Nanobody substitutions against a DUF4097 domain-containing protein

The target was a DUF4097 domain-containing protein from Cystobacterineae.

Target sequence: MVKVPRDSSLEASSVNAPVKVSGVAGEQEVSVVAGDVSVKGSRGNLEVAAVSGNVELVPESLADTEVSTVSGNVKLKLPKGAGANVQFSSVGGTFNGRDVSLGSSSKKYGNGEHDVEVSTVGGALDVQSE

Starting nanobody (VHH), numbered sequentially rather than by an antibody scheme: EVQLVESGGGLVQPGGSLRLSCAASGFTVSKRSLSWVRQAPGKGLEWIGRISSFGRIDYNPSLKSLVTISRDNSKNTLYLQMNSLRAEDTATYYCAKGLFARIGGILFMIGPFYWGQGTTVTVSS

A model of the two together, with the target as the first chain:
Amino acid sequence: MVKVPRDSSLEASSVNAPVKVSGVAGEQEVSVVAGDVSVKGSRGNLEVAAVSGNVELVPESLADTEVSTVSGNVKLKLPKGAGANVQFSSVGGTFNGRDVSLGSSSKKYGNGEHDVEVSTVGGALDVQSE
Amino acid sequence: EVQLVESGGGLVQPGGSLRLSCAASGFTVSKRSLSWVRQAPGKGLEWIGRISSFGRIDYNPSLKSLVTISRDNSKNTLYLQMNSLRAEDTATYYCAKGLFARIGGILFMIGPFYWGQGTTVTVSS
């Protein structure tokens, strides 16, 4: 578990231990194999890679986001009023409960201001908006 | 749509230098992680290095002294500078956008989701 000053950037990695990051305003890069990732209160761009660990992102303000997994699932809780252009690519994953096979699916939230890209082999992306 | 177009390959003598370009469209290179990979004839893929969306560069340790990755955000273009080229550097070089996991300070590329067509480098007398 890592906590840093609000205005810093962060790099973190783990094989099996969970990575929990809270309140980081700068850019964050997090990589795991099996440990779960929780990033909350973020305001800067995010890059997350996970083999089988699950990823939960709860930004304070949304910024450009890139997530890649093999089988790990991704949950993104959009802050109220956030604009996102979400693109999901997978071999056999799901986006908000719908299968996406050997292709991509996209959905625009609000004004689409920020790019959110999630790529996976077989994981799920669930995007929660208010 | 996402497109990656490599260029700058060709024939070069051993000991020479070459700079490869990867022109991107459909996304902004400064906002995404990109890699260079290569495939020598009859061989599997070899990861060369990557630049993160934040500008941090990680190299394959066996190639680190021979290559430099850079980008020009105003041209939406990624570069691979190669020096002191050897015959074993003969390969098709690809720019790739895909899955990466950084574990224990080592970057693993599990598989690119988007590739360019490649540009071929031949190192020969």

All structures and binding outcomes here were computed, not measured.

1. The first variant was K31->R/S52->D/I110->V. In the starting binder, K31 (CDR1) grazed target D64 and E66, S52 (CDR2) target E29 and E47, and I110 (CDR3) target V51 and V70. Predicted binding was greatly diminished, and no reliable pose emerged. An aspartate beside glutamates was a plausible culprit, although the substitutions were not separated.

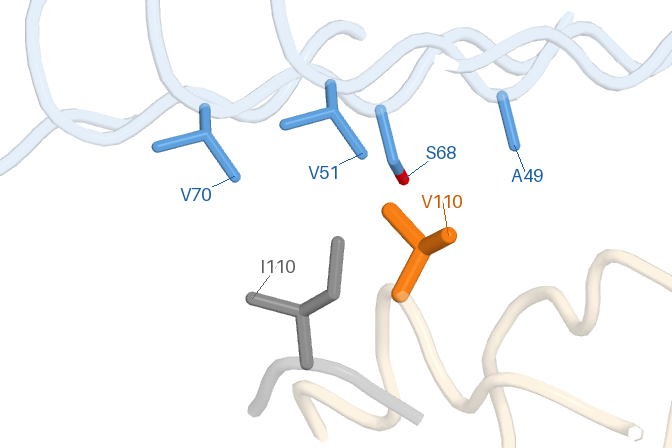
Binder I110->V near target A49, V51, S68 and V70, with the old side chain gray, the new one orange and target residues blue. Dashes in these pictures mark polar contacts in a single prediction; the text goes by what most predictions agree on, which may be fewer bonds.

2. S33->D changed a CDR1 serine that had a backbone hydrogen bond with target E66. According to the model, it likely diminished binding by a wide margin. The complex could not be placed with confidence, perhaps because the new carboxylate repelled that glutamate.

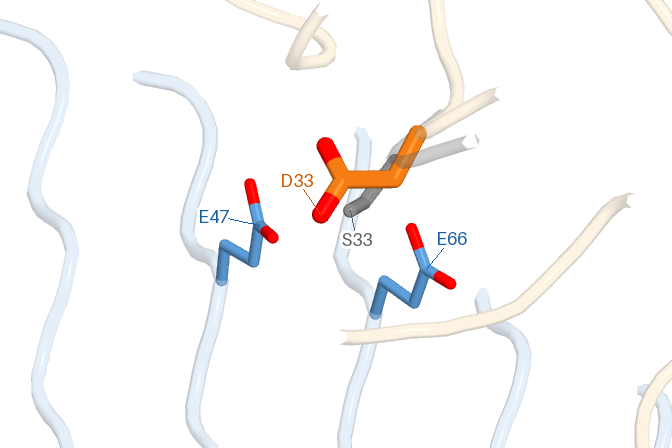
Binder S33->D beside target E47 and E66.

3. S53->V replaced a CDR2 serine that held target E47 through backbone and side-chain hydrogen bonds. Against the incumbent, still the starting design, it lost on predicted affinity. There was no dependable pose, but valine lacks a hydroxyl and presumably gave up a useful polar contact.

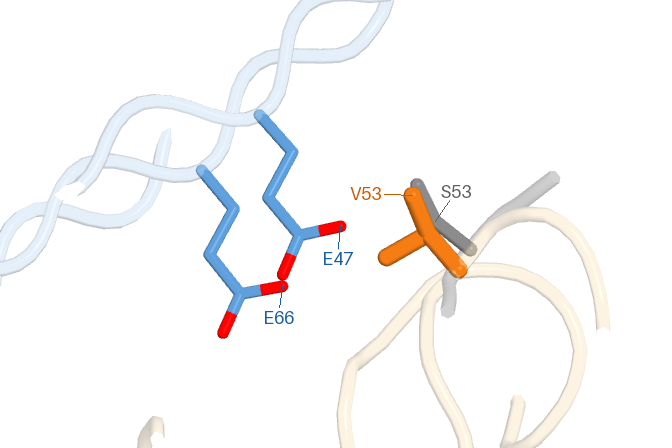
Binder S53->V beside target E47 and E66.

4. G111->L added a side chain at a CDR3 position with no consistent target contact. Relative to the incumbent, it made the modelled interaction much stronger and was carried forward. The leucine only brushed target V70 and V121. Elsewhere, binder S33 gained a hydrogen bond and K97 a salt bridge with target E66, binder R102 settled against target E11, and binder I103 left target V33. Leucine may have covered a hydrophobic edge while steadying the loop.

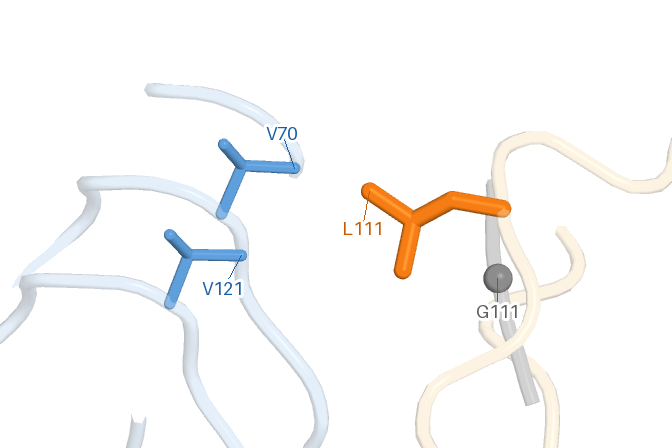
Binder G111->L with target V70 and V121.

5. R32->H altered the CDR1 arginine that hydrogen-bonded to target Q87 and lay against target E117 in a salt bridge. For this variant, expected binding was far weaker than the incumbent's. No credible pose formed. Histidine, shorter and mostly neutral, probably could not supply the same reach or charge.

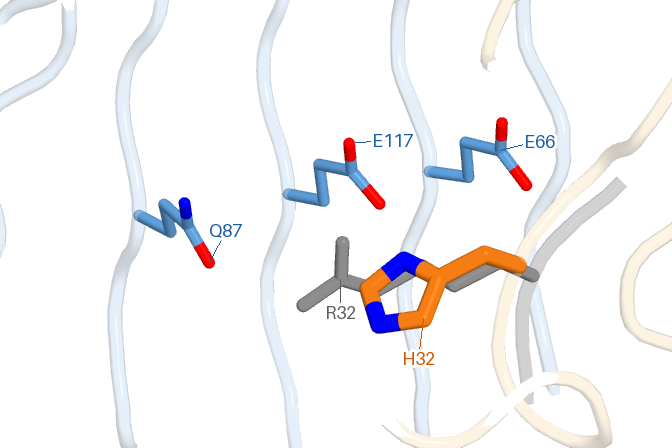
Binder R32->H with target E66, Q87 and E117.

6. The binder was changed by S52->K/R56->P/F100->L. In CDR2, S52 had skimmed target E47 and R56 had formed salt bridges with target E11 and E29, while F100 in CDR3 lightly touched target S31 and A49. What followed was a predicted impairment. Binder K52 paired with target E29 and leaned on E47, and binder L100 kept the light contacts, but P56 engaged nothing. Binder S53 also lost its hydrogen bonds to target E47, and binder D58 sat near the like-charged target E29. The new lysine apparently could not offset these costs.

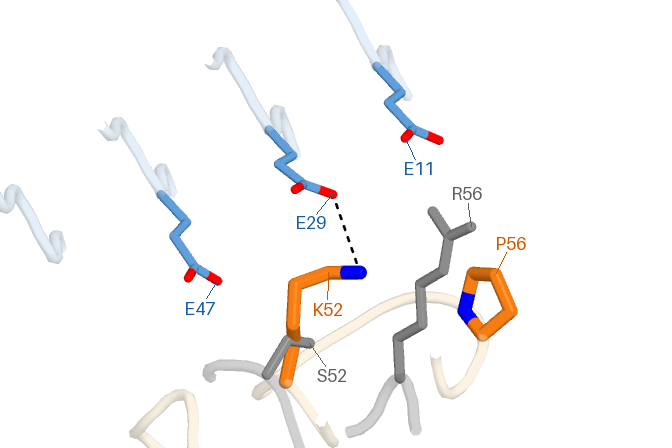
Binder S52->K/R56->P with target E11, E29 and E47.

7. I110->E replaced a CDR3 isoleucine that rested on target V51. In this mutant, computed binding was sharply diminished. The glutamate found no stable partner, the pose shifted, and binder K31 came away from target D115. A charged group was probably a poor match for this nonpolar patch.

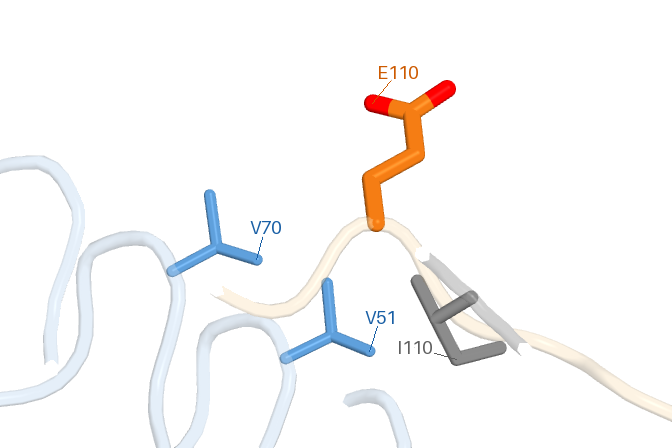
Binder I110->E near target V51 and V70.

8. F54->I/R56->E/F100->M came next. F54 in CDR2 had covered target E27, Q28, E29, N45, L46 and E47, binder R56 had paired with target E11 and E29, and binder F100 had grazed target S31 and A49. The model suggested a large loss of binding and gave no trustworthy pose. Reversing a charge that faced glutamates was the likeliest cause, though it was not tested alone.

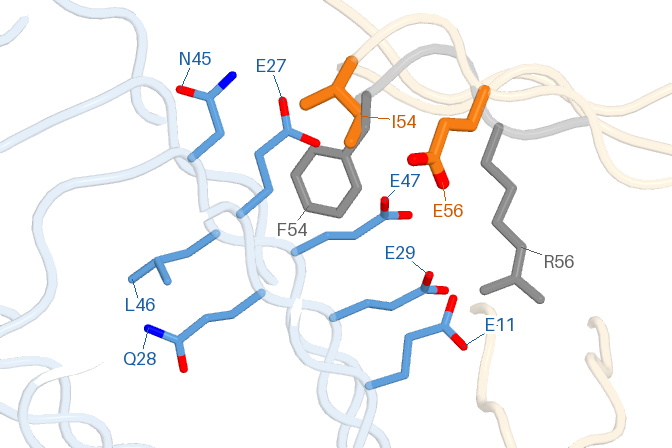
Binder F54->I/R56->E with target E11, E27, E29, N45 and E47.

9. S53->R returned to the CDR2 serine bonded to target E47. Against the incumbent, this variant lost on modelled affinity. The arginine reached target D64 for a salt bridge and binder S33 picked up target E47, but the original serine bonds disappeared, as did the bridge from binder K97 to target E117. Together with the valine result, this suggested that a small hydrogen-bonding residue suited the site.

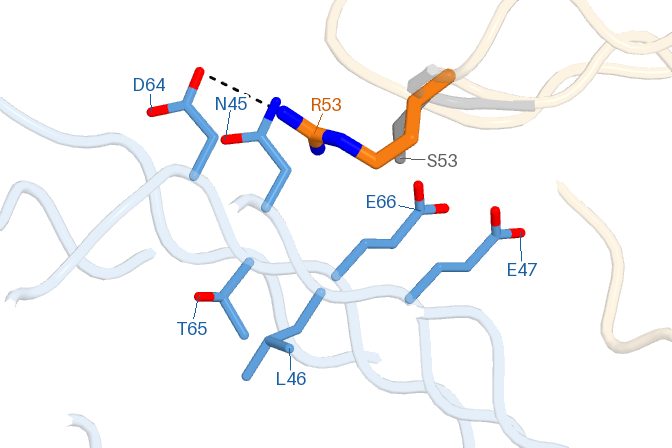
Binder S53->R with target E47, D64 and E66.

10. R32->N put a short amide in place of the CDR1 arginine engaging target Q87 and E117. It made the predicted interaction much weaker than the incumbent's, leaving no reliable pose. As with histidine, polarity alone seemed unable to replace a long, positive side chain.

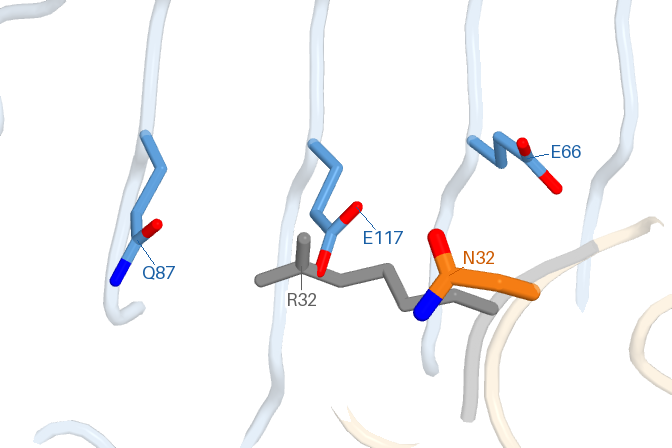
Binder R32->N with target E66, Q87 and E117.

11. F54->Y added a hydroxyl to the CDR2 ring lying across target E27 to E29 and N45 to E47. Binding was expected to be weaker than the incumbent's. Tyrosine hydrogen-bonded to target E29 but no longer lay against Q28, N45 or L46. Salt bridges from binder R56 to target E29 and from binder R102 to target E11 were lost, so the hydroxyl may have disturbed the neighbouring charge network.

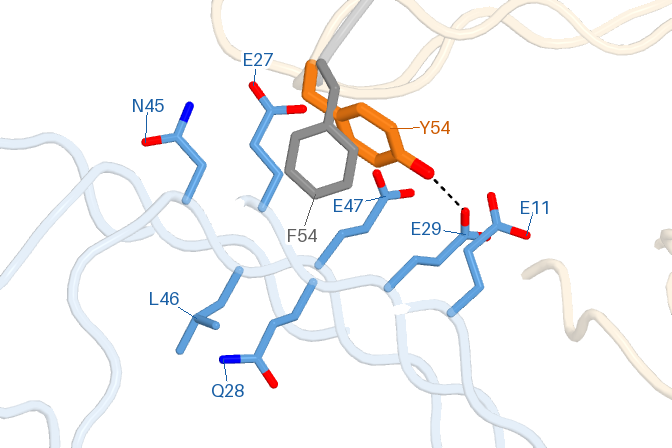
Binder F54->Y with target E11, E27, E29, N45 and E47.

12. The binder was changed by A101->L, at a CDR3 alanine that only just reached target S31 and A49. Predicted binding was enhanced, and this variant became the incumbent. Leucine sat snugly against both residues, probably filling space over their small side chains. That apparently outweighed losing the salt bridges from binder R32 to target E117 and from binder R50 to target E29.

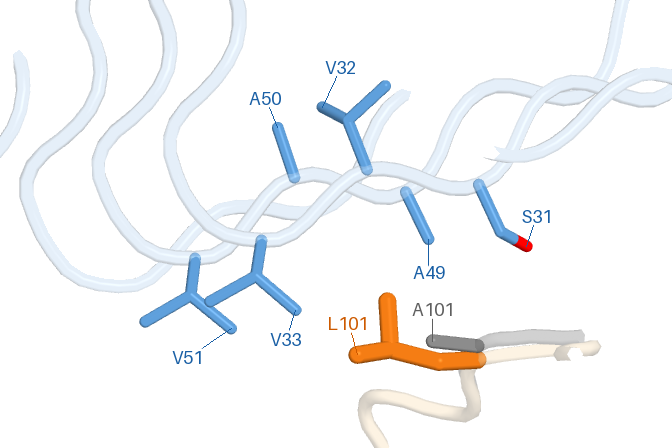
Binder A101->L with target S31, V33, A49 and V51.

13. R32->S/S33->H/L111->V spanned CDR1 and CDR3. Binder R32 had been contacting target Q87 and E117 and was by now salt-bridged to D115, binder S33 bonded to target E66, and binder L111 brushed target V70 and V121. Modelled binding of the mutant was greatly diminished. In a shifted pose, binder H33 hydrogen-bonded to target E66 and E117, but binder S32 and V111 made only glancing contacts and S53 lost its bonds to target E47. The result fitted the earlier arginine replacements without isolating that cause.

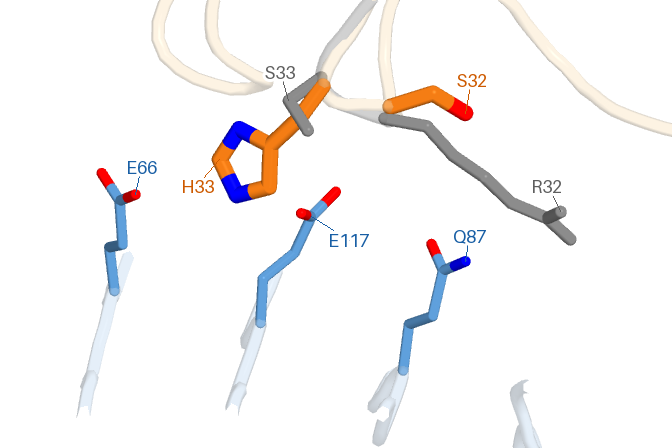
Binder R32->S/S33->H with target E66, Q87 and E117, the old binder overlaid on the new pose.

14. V29->I enlarged a CDR1 residue that had no lasting contact with the target. From what the model said, it likely had little effect on binding, and the incumbent stayed. Isoleucine did not engage the target either, which probably explained the tie.

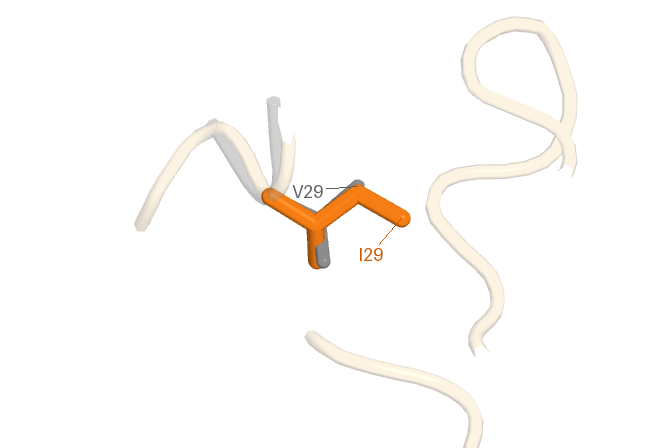
Binder V29->I, with no target residue near enough to draw.

15. L99->P replaced a CDR3 leucine seated on target S68 and T69. Against the incumbent, it lost heavily on predicted affinity. Proline lay against target E47, E66 and S68. Binder K31 gained salt bridges with target D64 and D115, but binder R32 lost its bonds to target Q87 and D115, and binder S33 lost a hydrogen bond to target E66. Proline's constrained backbone may have changed how both loops met the surface.

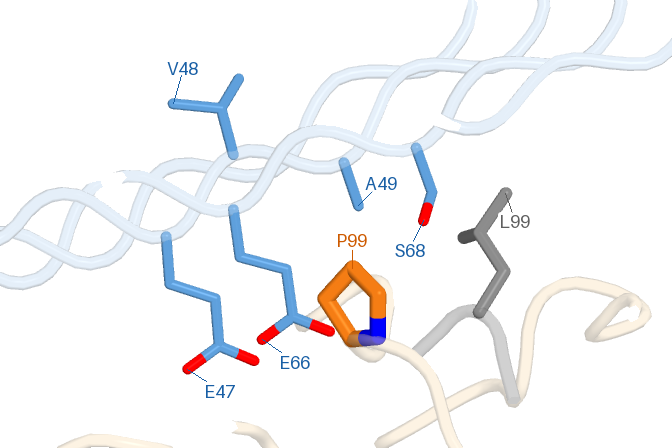
Binder L99->P with target E47, A49, E66 and S68, the old binder overlaid on the new pose.

16. K31->R/I106->Q/L111->G altered the CDR1 lysine resting on target D64 and D115, a CDR3 isoleucine without a steady partner, and the leucine beside target V70 and V121. Relative to the incumbent, the computed interaction became much weaker. Binder R31 formed salt bridges with both aspartates and binder R32 and R50 regained theirs, while Q106 and G111 stayed off the target. These gains did not explain the drop, but variant 4 pointed to the return of glycine as the likely cause.

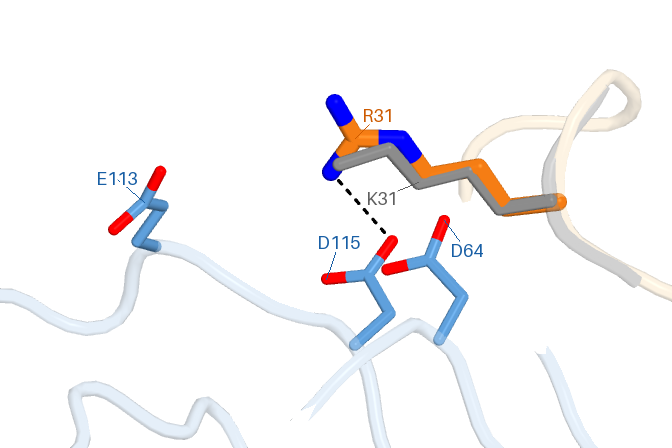
Binder K31->R with target D64, E113 and D115.

17. F54->L/I106->Q/M109->F changed the CDR2 ring spanning target E27 to E29 and N45 to E47, plus two CDR3 residues with no consistent target contact. Expected binding was stronger than the incumbent's, and all three substitutions were kept. Binder L54 still lay against target E27, E29, N45 and E47, binder S53 gained contact with target E66, and binder Q106 and F109 remained unengaged. The contacts offered no clear explanation, and no single substitution could take the credit.

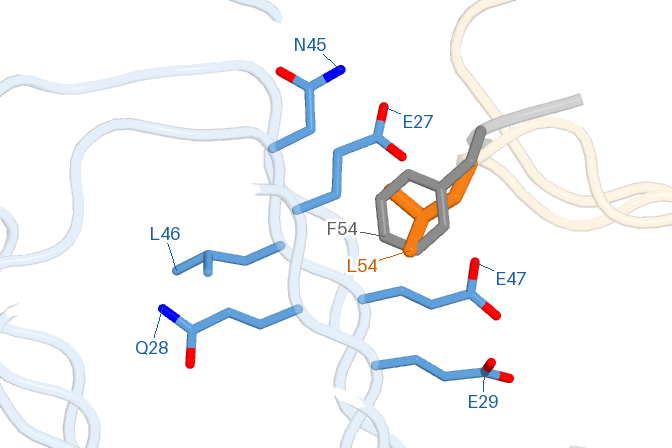
Binder F54->L with target E27, Q28, E29, N45, L46 and E47.

The best design overall carried F54->L/A101->L/I106->Q/M109->F/G111->L. It was predicted to bind far better than the start, with a confidently modelled interface.

Final sequence: EVQLVESGGGLVQPGGSLRLSCAASGFTVSKRSLSWVRQAPGKGLEWIGRISSLGRIDYNPSLKSLVTISRDNSKNTLYLQMNSLRAEDTATYYCAKGLFLRIGGQLFFILPFYWGQGTTVTVSS

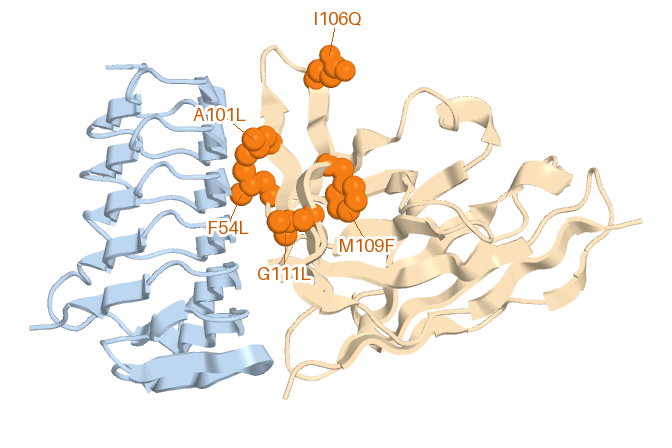
The whole final complex, with the target pale blue, the binder pale orange and side chains that differ from the start as orange spheres.

The predictions favored a binder that met this target's acidic strands with long, positive side chains. In the final model, binder R32 paired with target D115, R50 with target E29 and E47, R56 and R102 with target E11 and E29, and K97 with target E117. Of these, binder R32 was tested most directly, and every variant replacing it fared much worse. Small serines were preferred at binder positions 33 and 53, where they hydrogen-bonded to target E66 and E47.

The predictions also favored hydrophobic side chains in CDR3 over the target's small and nonpolar residues. Leucine at binder 101 (on target S31 and A49) and at binder 111 (on target V121) each helped as a single substitution, while binder L99 and F113 covered the area around target S68. Binder position 54 accommodated phenylalanine or, in combination, leucine, whereas tyrosine fared worse.

The changes to avoid, by these predictions, were acidic residues facing the target's glutamates or its valine patch, proline at binder 99 and glycine at binder 111. New salt bridges were no guarantee either, since several variants gained them and still lost predicted affinity.